Client: What surface does this minibinder cover on the Peptidase propeptide and YPEB domain protein from Phyllobacteriaceae?

The target is: MRTIHLAATTLLTGLAAAGCSSTAPEPQDMARTTVQTAPADLQLTCASAAATSAGVDADKVLPVGSSQLDATRYQVELNASGQRYTCVVDNMGTVTSVQKAA

The starting binder is: SLIEILIRLIIFQIRINRRALRRAIRLIRYHRRYIRRYRRNIKKDGGSEAKRLEMNMKQFEANLRQLEAQERALKAAIFLLKILLYEAENQ

Computed backbone of the complex, before any changes:
């Protein structure tokens, strides 16, 4: 029953979008809807690295945003006691850079 | 004896599962603290910054749900191992 409802909803939504005048979203809108945030574990890895770089307690670091750079890497933005940091981490948890932002 | 070996193996497995449970509980508390911080900052900032914070918070919430399931599974496994230990010790 649940599976049938999900399948029916998906098909109807897809057909309606395809048949609705071909005014598909702009490519930028489509790319934006596919933007992925970093998994929480990777954001926490970056938070630890930024805390070390900033010389503050990890509890003073908050990830405030993230985005995927490519198939294997993410960029994480962090606030470390009012100072912004940018961290690059791969999907295996290896931090490749931590830089203080302006 | 074989029974003594079995008892030692059960005790060892209980110890392993208890360590994993303590780690899961710490991570659950850590994730809940971050989620509370996100909620406070979302109320405070608004706009596009709130959307970015909400997306980050959702990743933490998903991870928290997995950790909570792991906690329940570890508690159940420890409970069953304790029953097996009692039976082995009182054969």
């Amino acid at each position: 029953m649940r599976t049938i409802h999900l399948a029916a909803t998906t098909l109807l939504t897809g057909l309606a979008a395809a048949g609705c005048s071909s005014t598909a979203p702009e490519p930028q809108d489509m790319a934006r809807t596919t933007v992925q945030t970093a998994p929480a574990d990777l954001q926490l890895t970056c938070a630890s690295a930024a805390a070390t770089s900033a010389g503050v307690d990890a509890d003073k670091v908050l990830p405030v945003g993230s985005s995927q750079l490519d198939a294997t890497r993410y960029q994480v933005e962090l606030n470390a006691s009012g100072q912004r940091y940018t961290c690059v981490v791969d999907n295996m948890g290896t931090v490749t850079s931590v830089q203080k932002a302006a | 004896s074989l029974i003594e070996i079995l008892i030692r193996l059960i005790i060892f497995q209980i110890r392993i599962n208890r360590r994993a449970l303590r780690r899961a509980i710490r991570l659950i508390r850590y994730h809940r603290r971050y989620i509370r911080r996100y909620r406070r900052n979302i109320k405070k900032d608004g706009g596009s910054e709130a959307k970015r914070l909400e997306m980050n918070m959702k990743q933490f919430e998903a991870n928290l749900r997995q950790l909570e399931a792991q906690e329940r599974a570890l508690k159940a496994a420890i409970f069953l191992l304790k029953i097996l230990l009692y039976e082995a010790e009182n054969q």

Consultant: Its two helices cover the target helix bearing Ala40, Gln43 and Leu44, the nearby loop residue Thr37, and a stretch running from Asp59 into a strand containing Leu62, Pro63 and Val64. All structures and outcomes here are computed, not measured.

Client: What happens with I10V and Q59I?

Consultant: Predicted affinity rises sharply, making this variant the incumbent, the design that further mutations build on. On the binder's second helix, Gln59 hydrogen-bonds to target Thr37, whereas Ile59 rests against Thr37 and Ala40. Binder Asn63 also gains contact with Ala40. Binder position 10 has no lasting contact, so a better nonpolar fit at 59 is the likelier cause.

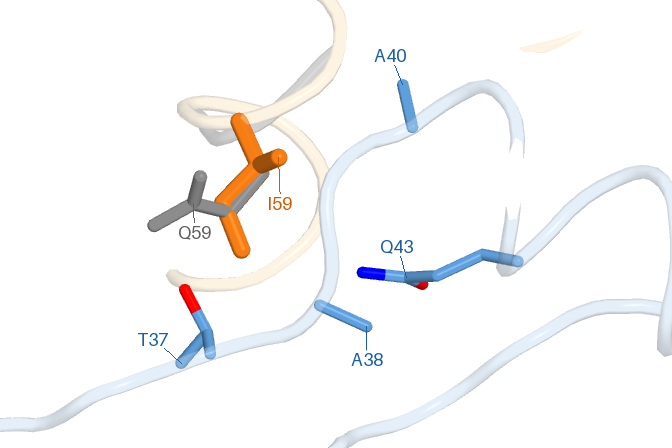
Q59I near target Thr37 and Ala40, with the old binder overlaid on the new pose, the old side chain gray, the new orange and target residues blue. The close-ups each come from a single predicted structure, whose polar contacts are dashed; the discussion ignores those that don't recur across predictions.

Client: How about I16M with N63R?

Consultant: It ranks higher and becomes the incumbent. Binder Arg63 keeps the asparagine's contact with target Ala40 and adds a salt bridge to Asp41, although binder Glu49 loses its bridge to target Arg84. Binder position 16 stays uninvolved, suggesting that the new charge pair helps.

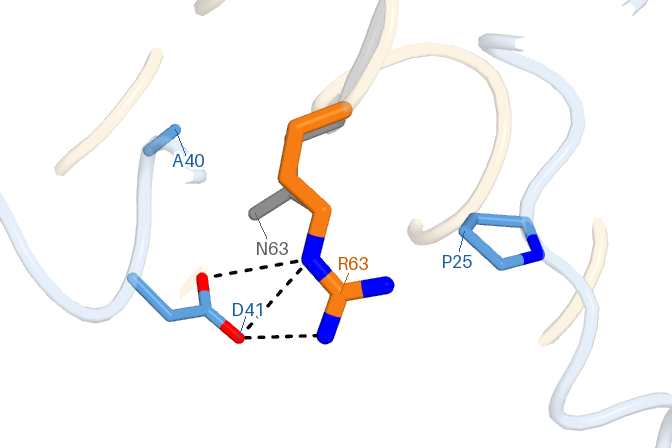
N63R beside target Ala40 and Asp41.

Client: And F60L with R63N?

Consultant: That comes out far behind, with no reliable bound arrangement. In the incumbent, binder Phe60 lies against target Ala40, Gln43 and Leu44, a patch leucine may fill poorly. Arg63's salt bridge is removed too, but earlier designs manage with Asn63, which points toward F60L.

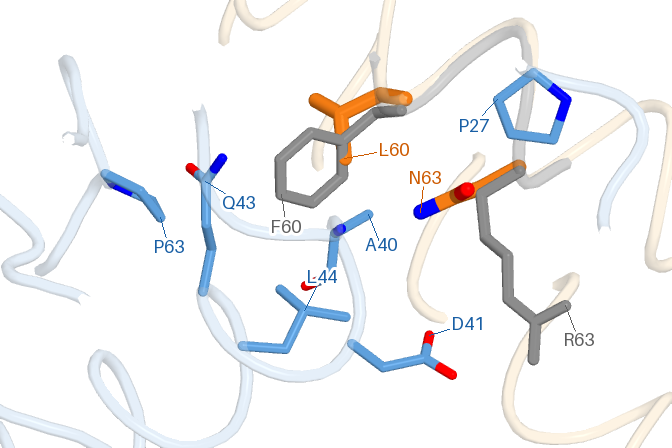
F60L and R63N overlaid on the earlier pose, near target Ala40, Asp41, Gln43 and Leu44.

Client: What do Y34A and R37M do on the first helix?

Consultant: The ranking hardly moves, so the incumbent stays. Binder Tyr34 covers target Leu44, Leu62 and Pro63, while alanine only grazes the leucines. Binder Met37 still meets target Asp59 and Leu62 but lacks arginine's hydrogen bonds to the Asp59 and Val61 backbone. Binder His31 may compensate, gaining a hydrogen bond to target Asp41 and contact with Leu44.

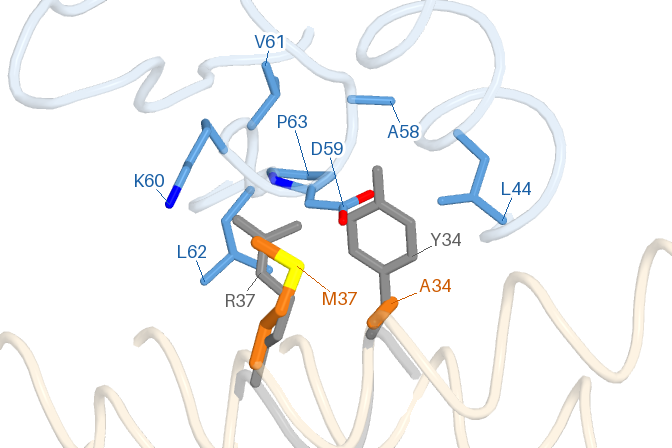
Y34A and R37M with target Leu44, Asp59, Val61, Leu62 and Pro63.

Client: Where does N56W with Q66R land?

Consultant: Much lower. Binder Asn56 hydrogen-bonds to target Gln43 and the Pro63 backbone. Tryptophan instead spreads over Gln43 and Pro63 through Ser66, bonding to the Val64 backbone. The binder shifts, gaining salt bridges but pulling its Leu53 off target Val64 and its Ile59 off Thr37. Binder position 66 makes no regular contact, so the bulky ring probably disturbs the fit.

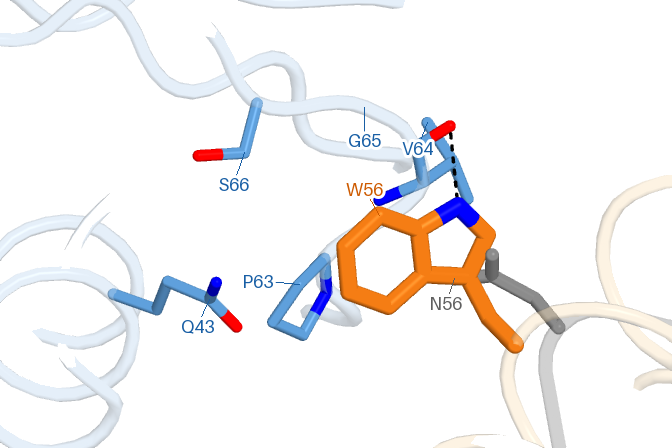
N56W near target Gln43 and Pro63 through Ser66, with the old binder overlaid on the new pose.

Client: What about Y38M and Q66K?

Consultant: Predicted affinity falls steeply. On the binder's first helix, Tyr38 leans on target Leu62 and Pro63 and hydrogen-bonds to the Pro63 backbone. Methionine keeps the packing but has no hydroxyl for that bond, and new contacts elsewhere apparently cannot compensate. Binder Lys66 finds no steady partner.

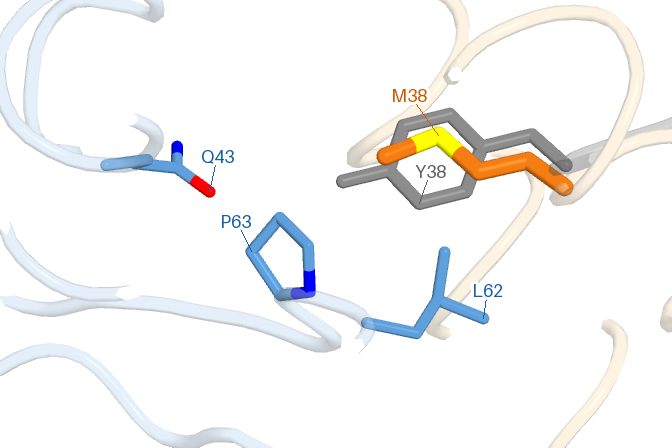
Y38M beside target Gln43, Leu62 and Pro63.

Client: And Y38L with Q66E?

Consultant: This variant ranks far lower. Binder Leu38 reaches only target Leu62, losing Pro63 entirely, and binder Tyr34 slips off Leu62. With binder position 66 still unengaged, the inference is that hydrophobicity alone is insufficient at 38.

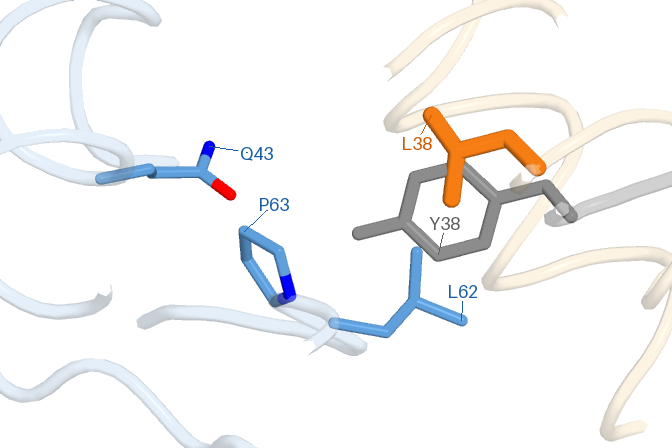
Y38L beside target Gln43, Leu62 and Pro63.

Client: How do L53I and L81V fare?

Consultant: They fall far behind in the prediction, without a dependable pose. On the incumbent's second helix, Leu53 touches target Val64 and Leu81 touches target Leu15. Both replacements branch closer to the backbone, which could impair packing or the helix, but their effects cannot be separated.

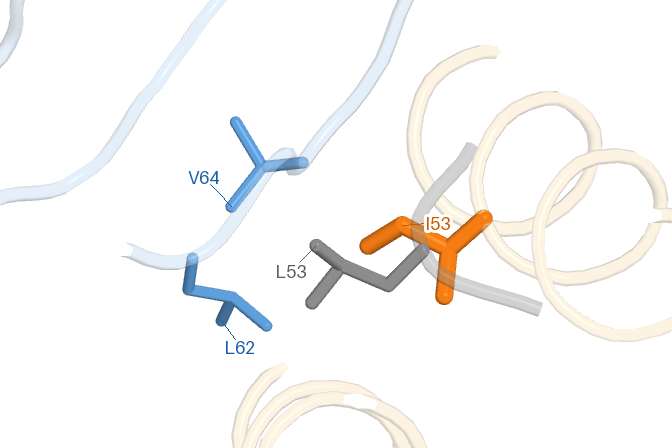
L53I near target Leu62 and Val64.

Client: What is the result for Y38H and R65E?

Consultant: A much lower rank, and the binder's placement becomes uncertain. Binder Arg65 has no stable target contact to lose, so suspicion falls on His38. Although aromatic and polar, it may be too short to reproduce tyrosine's bond to target Pro63.

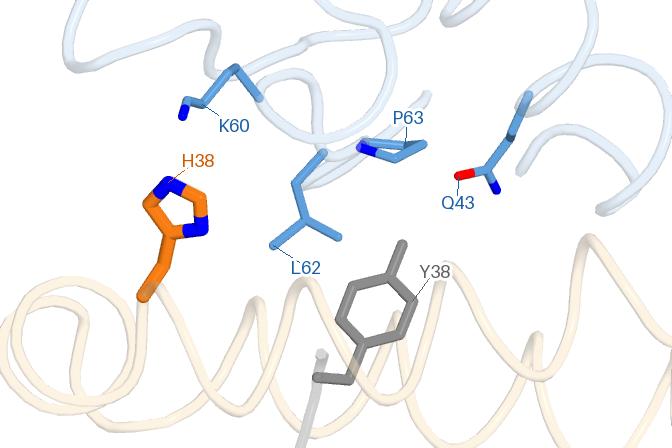
Y38H overlaid on the earlier pose, near target Leu62 and Pro63.

Client: Suppose the mutations are E49W and F60V?

Consultant: Predicted affinity drops heavily, and no trustworthy pose emerges. The incumbent's Glu49 only skims target Val64 and Arg84, while its Phe60 sits against the target helix. Valine probably leaves that patch underfilled, though the added tryptophan could also interfere.

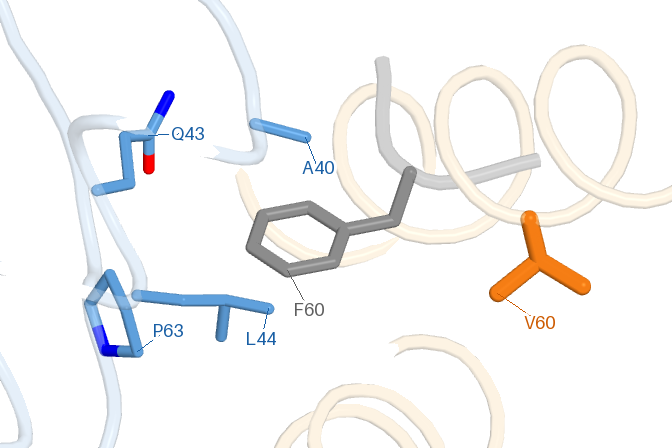
F60V overlaid on the earlier pose, facing target Ala40, Gln43 and Leu44.

Client: And F60W with R65M?

Consultant: It comes out far behind, again with unresolved placement. Since binder Arg65 has no steady partner, the likelier problem is that tryptophan is too large for Phe60's space against target Ala40, Gln43 and Leu44.

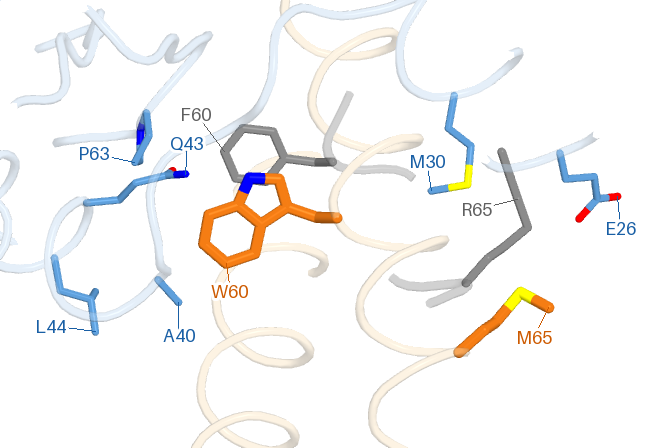
F60W and R65M with target residues including Ala40, Gln43 and Leu44.

Client: What about R37M with A62G?

Consultant: Predicted affinity is essentially unchanged, and the incumbent remains. Binder Met37 again keeps contact with target Asp59 and Leu62 while giving up the backbone hydrogen bonds, so those bonds appear dispensable. Binder position 62 makes no consistent contact either way.

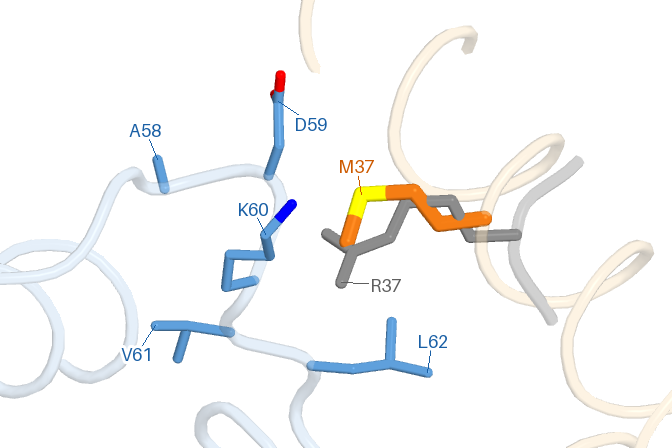
R37M beside target Asp59, Val61 and Leu62.

Client: How do V10I and Y30I compare?

Consultant: The variant comes out ahead and takes over as incumbent. Binder position 10 returns to isoleucine, still without a target partner, and Ile30 on the first helix only brushes target Leu44, as tyrosine does. The contacts do not explain this gain.

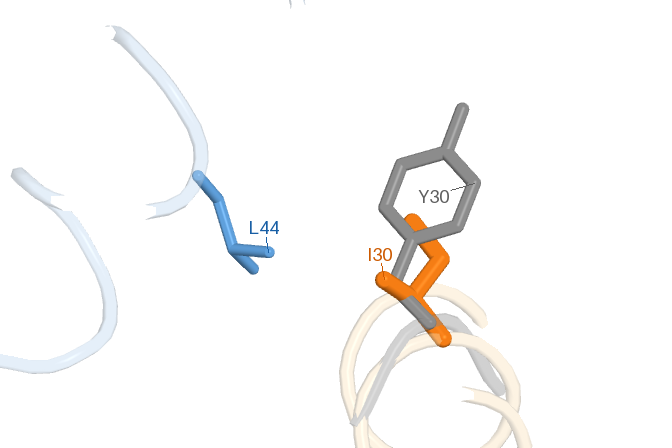
Y30I near target Leu44.

Client: What happens with Y38R and N41Q?

Consultant: The rank falls a long way, with no credible pose. In the incumbent, Tyr38 and Asn41 both touch target Leu62. Flexible arginine may fail to replace the ring and its bond to target Pro63, but the longer glutamine could contribute too.

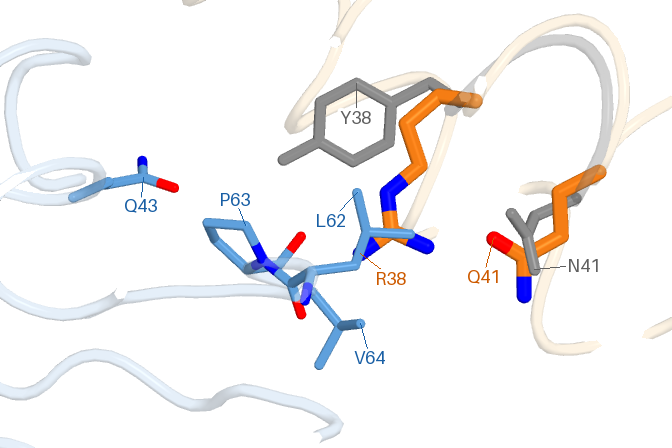
Y38R and N41Q overlaid on the earlier pose, near target Leu62 and Pro63.

Client: And Y34R with R63V?

Consultant: That ranks far lower. Of tyrosine's target partners, binder Arg34 retains only Leu62. Binder Val63 loses the bridge to target Asp41 and scarcely reaches Ala40. The binder shifts, and its Ile59 leaves target Thr37. Since alanine is tolerated at 34 in another variant, placing charge on a nonpolar patch may matter more than losing the ring, alongside the missing bridge.

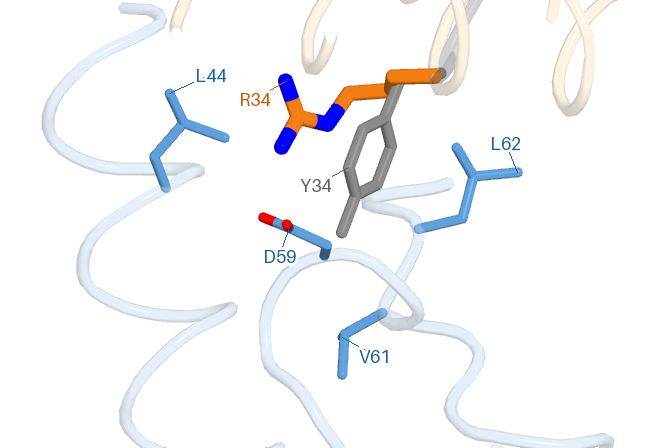
Y34R near target Leu44 and Leu62, with the old binder overlaid on the new pose.

Client: Where do Y34F and N56A stand?

Consultant: Far behind in the prediction. The pose moves, and binder Phe34 keeps target Leu44 and Pro63 but loses Leu62. Binder Ala56 barely reaches Pro63 and cannot make asparagine's hydrogen bonds to it or Gln43. Those bonds seem the greater loss, though neither mutation is isolated.

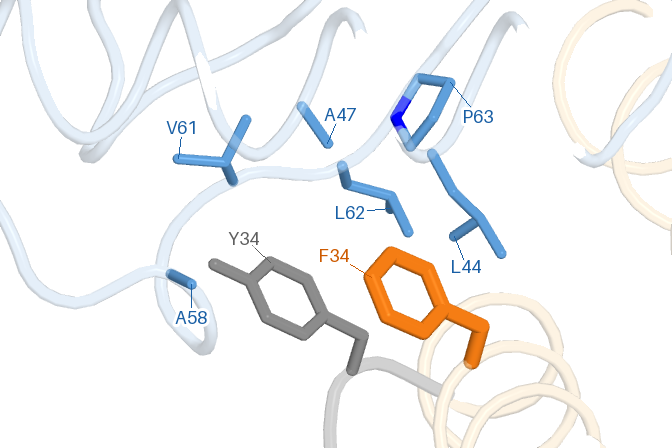
Y34F among target Leu44, Leu62 and Pro63.

Client: What about I59P with R63E?

Consultant: Predicted affinity falls. Binder Pro59 keeps target Ala40 and trades Thr37 for Pro39, while Glu63 loses arginine's contacts with target Ala40 and Asp41. Binder Asn56 gains contacts along target Val64 through Ser66, but proline may strain the helix and Asp41 may repel glutamate.

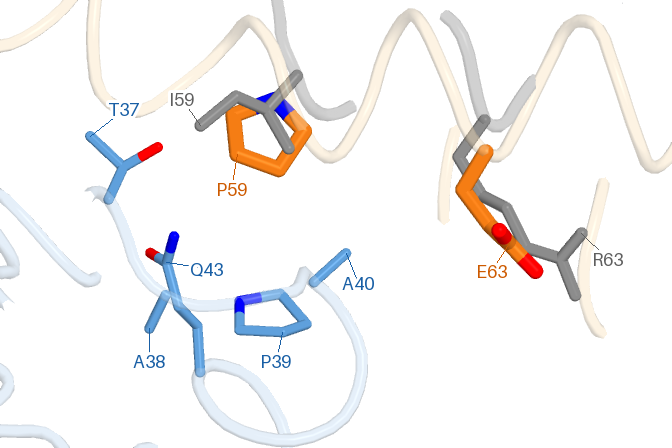
I59P and R63E near target Thr37, Pro39 and Ala40, with the old binder overlaid on the new pose.

Client: Which design ranks highest overall?

Consultant: The incumbent carrying I16M, Y30I, Q59I and N63R. It ranks far above the start, and its interface is confidently predicted.

Its sequence is: SLIEILIRLIIFQIRMNRRALRRAIRLIRIHRRYIRRYRRNIKKDGGSEAKRLEMNMKIFEARLRQLEAQERALKAAIFLLKILLYEAENQ

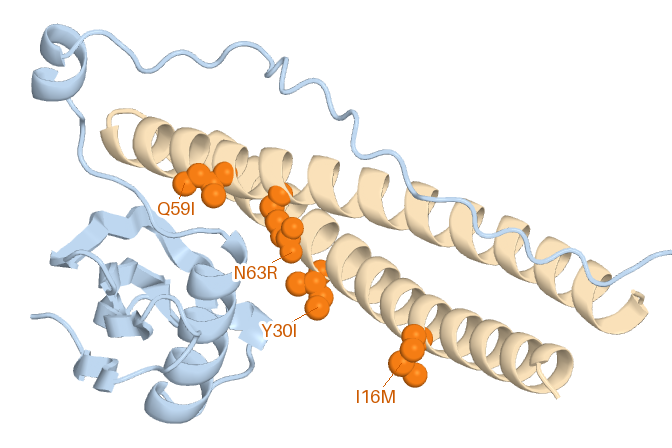
The whole final complex, with the target pale blue, the binder pale orange and side chains that differ from the start as orange spheres.

Client: So what does this target want from a binder?

Consultant: The mutations come in pairs, so individual preferences are inferences. The predictions favor three binder anchors: Tyr38, combining a ring against target Leu62 and Pro63 with a backbone hydrogen bond; compact, polar Asn56, bonding to target Gln43 and Pro63; and Phe60, sized for the patch at target Ala40, Gln43 and Leu44.

Around them, they favor nonpolar Ile59 against target Thr37 and Ala40, positive Arg63 opposite target Asp41, and probably Leu53 against target Val64. Binder position 37 accepts methionine, and 34 can accept alanine alongside it.

They argue against replacing the binder's Tyr38 or resizing its Asn56 or Phe60 in either direction, and more tentatively against arginine at 34, proline at 59 and negative charge at 63.